# Swapping nanobody residues against a helix-turn-helix regulator

The target is a helix-turn-helix transcriptional regulator from Methylobacterium.

Target sequence: MDIELAARQLEALGNPTRLKVYRALAGAGREGLPVGELQRRVGIPASTLSHHLRRLIETGLAVQERQATTLLSRAVQPAMRSLVAFLAEGCGVD

Starting nanobody: QVQLQESGGGLVQAGESLRLSCAASGGTLSNNFMGWFRQAPGKEREFVASINPLGVPYYAMDFVKGRFTISRDNSKNTLYLQMNSLKPEDTAVYYCAALEGLIIIRRPDNVDYWGQGTQVTVSS

Structure prediction before any mutation:
């Protein structure tokens, strides 16, 4: 894993609201959520959500995918697992 | 305006490697998702891999993971596909693709710009 990418992903997750957005996407599984449902779950204005979601997408922690007329957002679970593994290298955690 | 040109295809033996390149002209693609698709004879064009503007890769379900590596060099406006351990099943025309914005490329109908394609033939 590239340390520059890891640093950008940590910076993206270092905001409480953006961390809530990430966790809502992660909890929704592979199908993801439309923006209205994500907004409802996190409880923030749409423009605020768009900004946070863009920050997650730019670092590869989330993606948006068009399916027919719907734009779905989802967490990229392998990216999170790679980040956690990178941070845990040489750390004796139980 | 944006034009994509693939190169690096050819005839190879099974187990060999190829590196495909895609040069962009008529505009910069540094803020775009880019990707590779392939089309075998008689089949639909299928997703191989894509890469976001920051170089984060996304591969088609596990069938190419570990053998193929997508990368980009924004200073050269160029996309690459390193293909290792090639199999006859990899025989196809390979297409460079780009999409404006941050929507992931995974389907042909989401692609804004296509290259002309480069033939890869893998003999057993």
């Amino acid at each position: 894993m590239d340390i520059e990418l890891a640093a950008r992903q940590l910076e993206a997750l270092g905001n409480p609201t953006r961390l809530k957005v990430y966790r809502a996407l992660a909890g929704a599984g592979r199908e993801g959520l439309p923006v209205g449902e994500l907004q409802r779950r996190v409880g923030i204005p749409a423009s605020t959500l768009s900004h946070h979601l863009r920050r997650l997408i730019e670092t590869g922690l989330a993606v948006q995918e068009r399916q027919a007329t719907t734009l779905l957002s989802r967490a990229v679970q392998p990216a999170m697992r790679s980040l956690v593994a990178f941070l845990a290298e040489g750390c004796g955690v139980d | 305006q944006v034009q994509l040109q693939e190169s690096g295809g050819g005839l190879v033996q099974a187990g060999e490697s190829l590196r495909l390149s895609c040069a962009a002209s008529g505009g910069t693609l540094s803020n775009n998702f880019m990707g590779w698709f392939r089309q075998a004879p008689g089949k639909e064009r299928e997703f191989v891999a894509s890469i976001n503007p920051l170089g984060v890769p996304y591969y088609a379900m596990d069938f190419v993971k570990g053998r193929f590596t997508i990368s980009r060099d924004n200073s050269k406006n160029t996309l690459y596909l390193q293909m290792n351990s090639l199999k006859p099943e990899d025989t196809a025309v390979y297409y460079c693709a780009a999409l404006e914005g941050l929507i992931i490329i995974r389907r042909p109908d989401n692609v804004d710009y296509w290259g002309q394609g480069t033939q890869v033939t893998v003999s057993s």

All structures and binding effects here are computed rather than measured, so experiments could tell a different story.

## Round 1: L99F

What happens when Leu99, in the binder's CDR3 loop, becomes a larger, aromatic phenylalanine? The starting design has no reliable placement on the target, so the leucine's contacts are unknown.

Computed binding goes down, and the starting design remains the template, the best design so far and the base for further swaps. The variant cannot be placed reliably either, leaving no contacts to explain the drop.

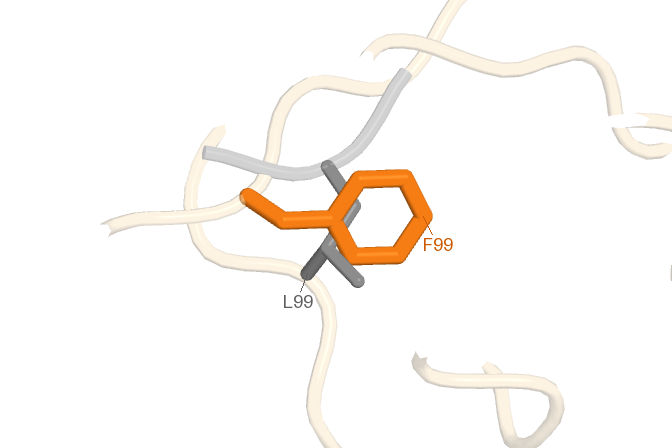
L99F, with the old side chain in gray and the new in orange; target residues are blue in close-ups, but none is near enough to appear here. Each close-up shows one of several predicted models, with close polar atoms joined by dashes; the text follows the consensus of the predictions, so the two can differ.

## Round 2: I105T

How does a small, polar threonine fare in place of CDR3's Ile105, whose contacts are also unknown?

The swap is predicted to improve binding and joins the template. The binder now has a definite pose, with Thr105 grazing the target's Arg66. Threonine may suit that charged neighbor better than a greasy isoleucine does, though so light a touch is thin evidence.

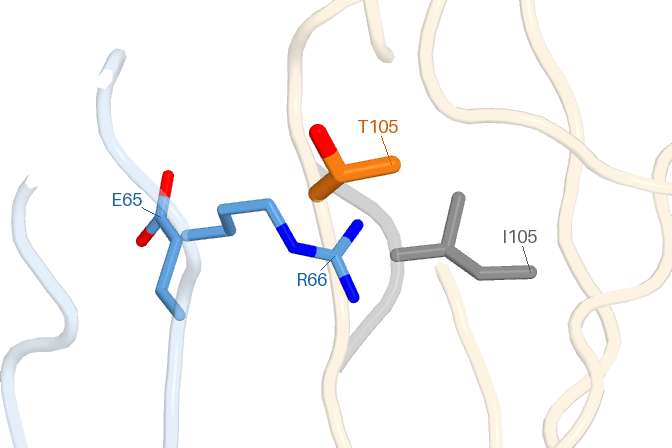
I105T beside target Glu65 and Arg66, with the old binder laid onto the new pose.

## Round 3: L29I and I103V

What comes of reshaping Leu29 in CDR1 to isoleucine while trimming Ile103 in CDR3 to valine? Leu29 makes no consistent contact, while Ile103 rests against target Gln64, Glu65 and Leu71.

Computed binding goes up, and both swaps are kept. Ile29 stays off the interface, and Val103 only brushes target Gln64, Arg66 and Leu71. A shorter side chain might let CDR3 settle more comfortably, but neither swap can be credited on its own.

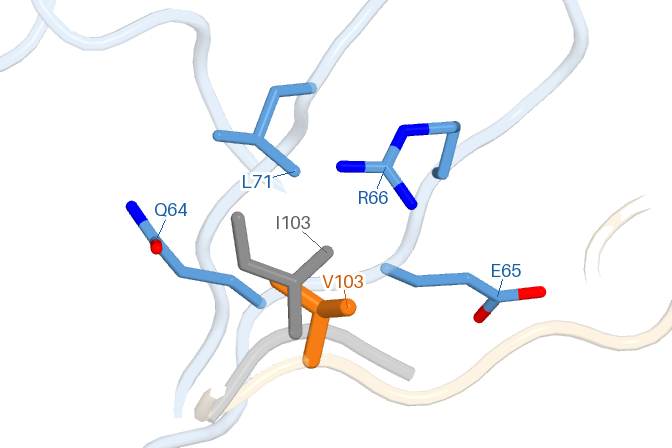
I103V among target Gln64, Glu65, Arg66 and Leu71.

## Round 4: L99F

What does phenylalanine do at binder position 99 in the present template, where Leu99 has no lasting contact with the target?

This time it is predicted to improve binding, and it is carried forward. Phe99 has no regular target partner either, but its surroundings shift. Binder Phe33 now leans on target Ile57, binder Asn52 hydrogen-bonds to the backbone of target Glu58, and binder Val103 presses against target Gln64. Binder Arg107 eases away from target Ala68.

The ring probably acts indirectly, by shaping the binding loops. Comparison with round 1 shows that a swap's value can depend on the rest of the sequence.

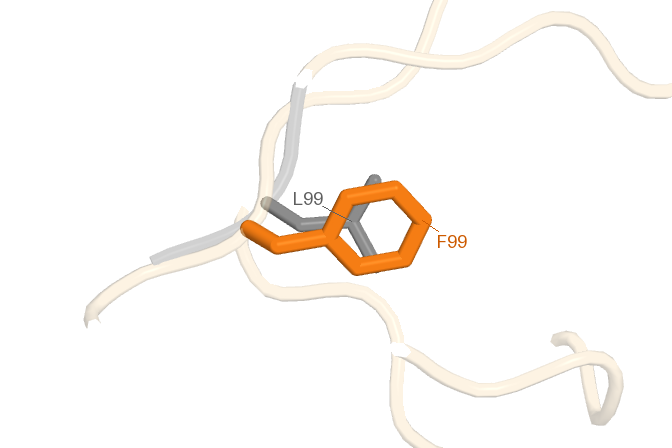
L99F, with no target residue close enough to draw.

## Round 5: V103I, T105I and P108A

What if binder positions 103 and 105 return to isoleucine and Pro108 becomes alanine? Val103 lies against target Gln64, Glu65, Arg66 and Leu71, Thr105 skims target Glu65 and Arg66, and Pro108 has no stable contact.

Computed binding falls sharply, so the template stands. The variant has no trustworthy pose. Ile105 is a plausible suspect, since the earlier designs carrying it also lacked one, but the three effects cannot be separated.

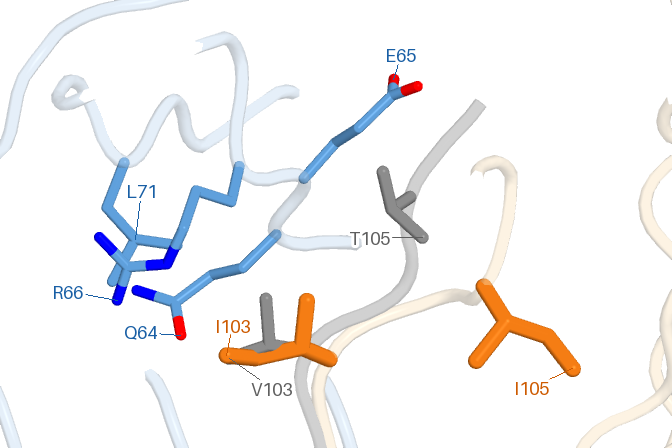
V103I and T105I near target Gln64, Glu65, Arg66 and Leu71.

## Round 6: R106H

How does histidine compare with CDR3's Arg106? The arginine lies against target Glu65 and forms a salt bridge with it, while sitting near the like charge of target Arg74.

The swap is predicted to impair binding severely and is dropped. His106 still touches Glu65 and hydrogen-bonds to it, but the salt bridge is gone, as is the contact between binder Val103 and target Arg66. In this version of the loop, a shorter, mostly neutral side chain seems unable to make up for those losses.

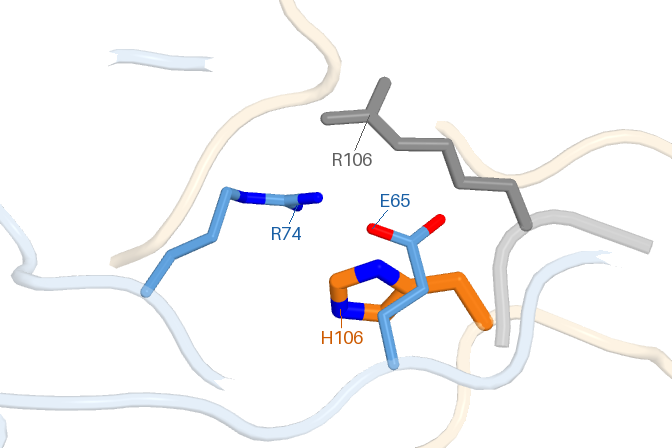
R106H with target Glu65 and Arg74.

## Round 7: L54F

Leu54 in CDR2 nestles against target Leu5 and Arg8, both in a helix. What does a phenylalanine do there?

It sends computed binding far down, and Leu54 stays. The binder can no longer be placed with confidence, so any reason is a guess, but the rigid ring may be too bulky for this helical surface.

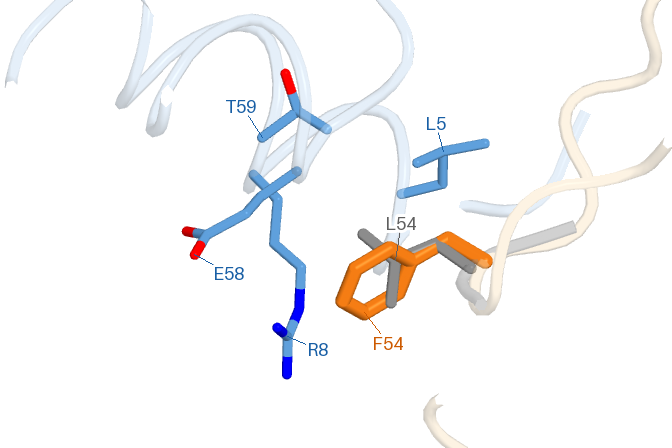
L54F near target Leu5, Arg8, Glu58 and Thr59.

## Round 8: V56M

What about a long, flexible methionine for CDR2's Val56, which touches target Leu5 and Gly60?

Predicted binding is greatly impaired, and the template keeps valine. Met56 retains both partners and also reaches target Ala79, so the contacts do not explain the loss. Perhaps the compact, branched valine holds the loop in shape better.

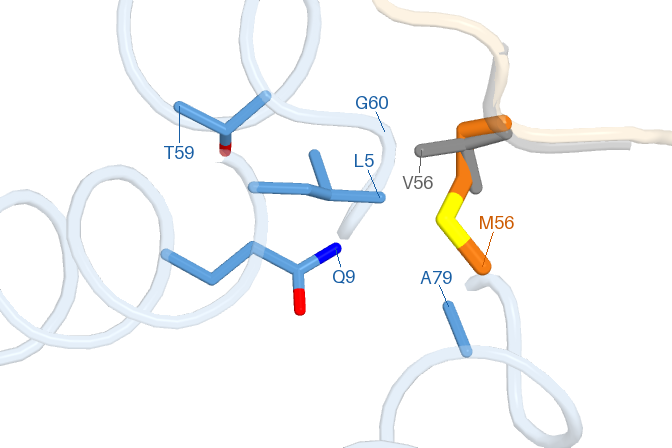
V56M surrounded by target Leu5, Gln9, Thr59, Gly60 and Ala79.

## Round 9: L54V, V103M and R107H

How does the binder respond to valine at 54, methionine at 103 and histidine at 107? Leu54 contacts target Leu5 and Arg8, Val103 sits on target Gln64, Glu65, Arg66 and Leu71, and Arg107 just reaches target Ala68.

Computed binding drops steeply, and none of the swaps is kept. Val54 holds on to target Leu5 but trades Arg8 for Thr59. Met103 loses target Glu65, His107 has no regular partner, and binder Tyr58 gives up its hydrogen bond to target Arg74. Any of these changes could contribute.

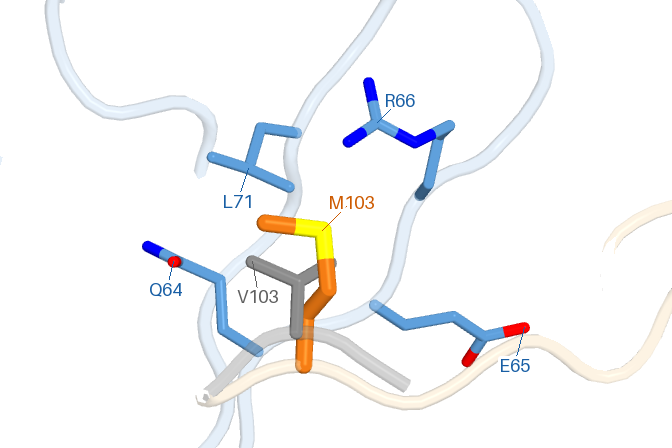
V103M against target Gln64, Glu65, Arg66 and Leu71.

## Round 10: Y58K

CDR2's Tyr58 rests on target Val63 and hydrogen-bonds to target Arg74. What follows if it becomes lysine?

The swap is predicted to impair binding heavily, leaving the template unchanged. No dependable pose emerges. Lysine removes the ring that covers Val63 and could put a positive charge beside Arg74, both likely costs.

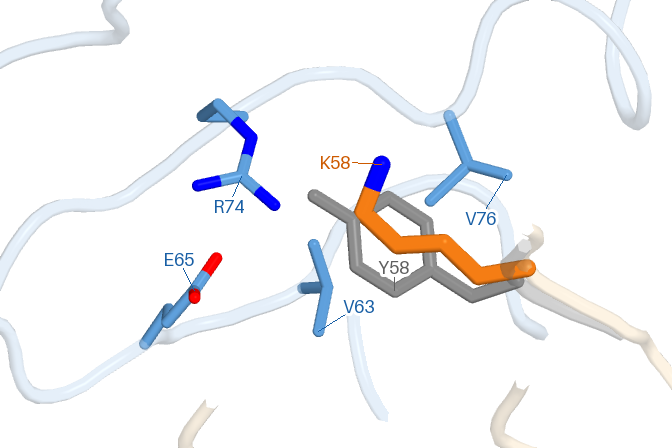
Y58K near target Val63, Glu65, Arg74 and Val76.

## Round 11: R106P

What is the effect of proline in place of binder Arg106, the salt-bridge partner of target Glu65?

Computed binding goes down a long way, and the swap is discarded. The pose becomes uncertain. Proline offers Glu65 neither a charge nor a hydrogen bond, and its constrained backbone may also distort CDR3.

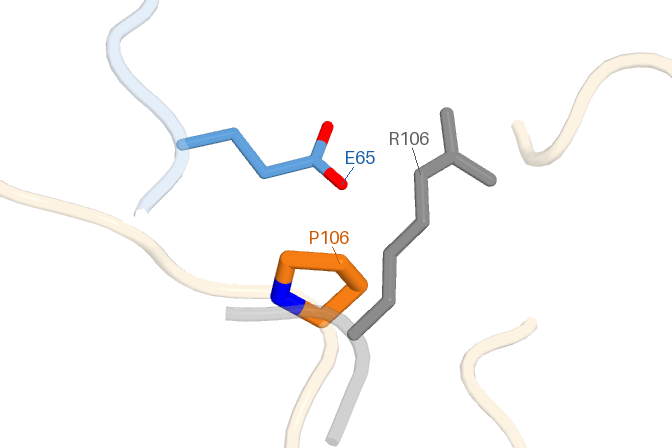
R106P beside target Glu65.

## Round 12: I104F

Binder Ile104 touches target Val63 and Glu65, while its backbone hydrogen-bonds to the target's backbone at Gln64 and Arg66. How does phenylalanine fare here?

It is predicted to impair binding strongly, so Ile104 remains. Phe104 keeps those contacts, binder Leu102 gains one with target Glu58, and binder Thr105 hydrogen-bonds to the backbone of target Arg66. However, binder Phe33 leaves target Ile57, binder Asn52 loses its bond to target Glu58, and binder Tyr58 comes off target Val63. The larger ring may be prying CDR1 and CDR2 away from the surface.

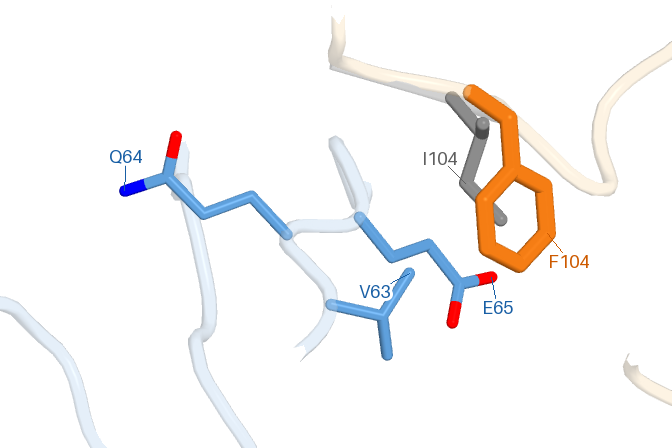
I104F alongside target Val63, Gln64 and Glu65.

## Round 13: Y58F

What happens when binder Tyr58, which contacts target Val63 and hydrogen-bonds to target Arg74, sheds its hydroxyl to become phenylalanine?

Computed binding goes down, and tyrosine is retained. Phe58 still meets Val63 but cannot make the hydrogen bond. The penalty is smaller than with lysine, suggesting that ring and hydroxyl each contribute.

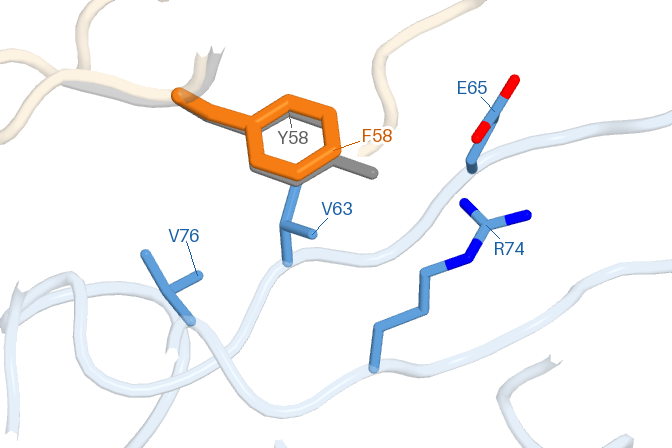
Y58F with target Val63, Glu65, Arg74 and Val76.

## Round 14: T28S, R106H and P108G

What do serine at 28, histidine at 106 and glycine at 108 do together in the binder? Thr28 and Pro108 have no consistent target contact, while Arg106 pairs with target Glu65, close to target Arg74.

The combination is predicted to improve binding, and all three enter the template. His106 hydrogen-bonds to target Glu65, and its backbone now bonds to that of target Arg66. Binder Tyr58 also gains a hydrogen bond to Glu65. Ser28 and Gly108 stay off the interface.

R106H alone is very costly in round 6, so one or both companions must matter. Exchanging a stiff proline for a flexible glycine plausibly lets the loop lie along the target's backbone, though a role for Ser28 cannot be excluded.

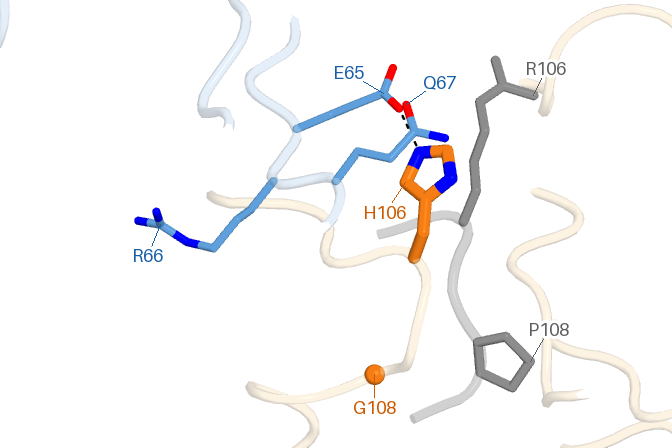
R106H and P108G near target Glu65, Arg66 and Gln67.

## Round 15: D112M

Asp112 in CDR3 has no lasting contact with the target. What does replacing it with an uncharged methionine do?

Computed binding rises, and Met112 is kept. It has no regular target partner either, so contacts offer no explanation. A change in loop shape or overall charge is possible.

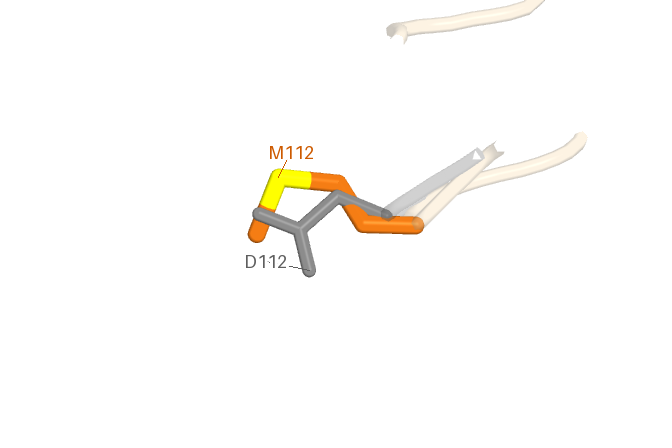
D112M, with no target residue near enough to show.

## Round 16: F33S and L102Y

What if the binder's Phe33 shrinks to serine while its Leu102 grows to tyrosine? Both lean on target Ile57, and Leu102 also meets target Arg54.

The pair is predicted to impair binding substantially and is left out. Ser33 loses touch with the target, and Tyr102 keeps Ile57 but trades Arg54 for target Glu58. Binder Ile104 gains contact with target Val63 yet loses its backbone bond to target Arg66. Binder Tyr58 stops resting on target Glu65, and binder Val103 leaves target Leu71. Disturbing the hydrophobic cover over Ile57 may shift the whole interface, with either swap or both responsible.

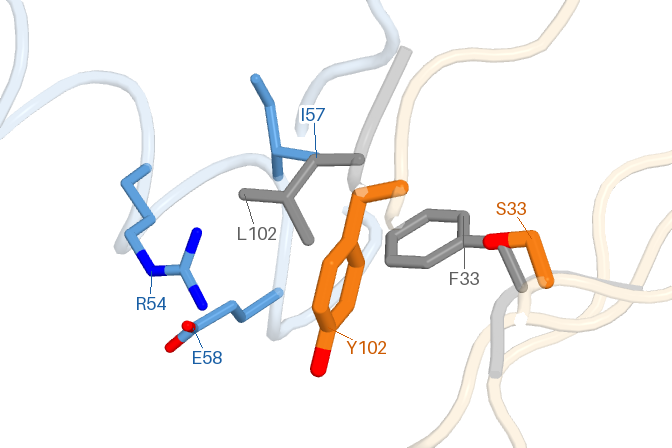
L102Y and F33S around target Arg54, Ile57 and Glu58.

## The resulting design

The best design is the template from round 15, carrying T28S, L29I, L99F, I103V, I105T, R106H, P108G and D112M. Its computed binding is far above the starting nanobody's, and its interface is confidently predicted.

Final sequence: QVQLQESGGGLVQAGESLRLSCAASGGSISNNFMGWFRQAPGKEREFVASINPLGVPYYAMDFVKGRFTISRDNSKNTLYLQMNSLKPEDTAVYYCAAFEGLVITHRGDNVMYWGQGTQVTVSS

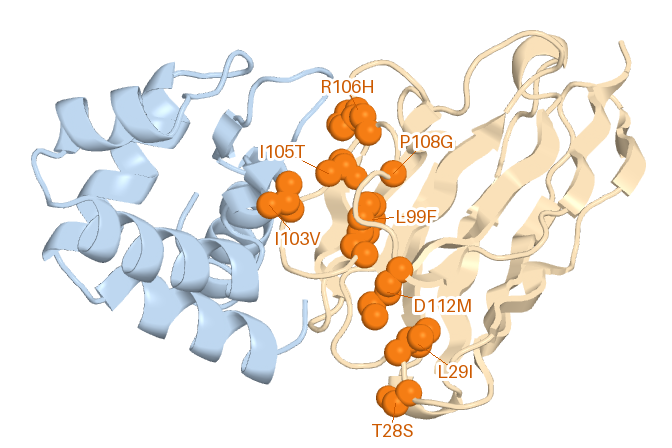
The whole final complex, with the target in pale blue, the binder in pale orange and the side chains that differ from the start as orange spheres.

## What this target wants from a binder

The predictions favor a CDR3 that runs along the target from Gln64 to Gln67, backbone to backbone. Binder Ile104 bonds this way to target Gln64 and Arg66, flanked by a compact Val103 and a small, polar Thr105. Binder position 106 appears to need a polar partner for target Glu65. Arginine serves, while histidine is favored only alongside Ser28 and Gly108, and in the final design also hydrogen-bonds to target Gln67.

Around that loop, the models favor closely fitted hydrophobic side chains: binder Phe33 and Leu102 on target Ile57, and binder Leu54 and Val56 on target Leu5. Binder position 58 does best as tyrosine, with its ring against target Val63 and Val76 and a hydrogen bond to target Glu65. Binder Asn52 bonds to the backbone of target Glu58, and framework Met61 touches target Arg30, though neither is tested by a swap.

The predictions argue against extra bulk at binder positions 54, 56 and 104, lysine at 58, proline at 106 and probably isoleucine at 105. They also reward Phe99 and Met112, which lack direct contacts, so it is worth exploring residues behind the interface and retrying rejected swaps once the template has changed.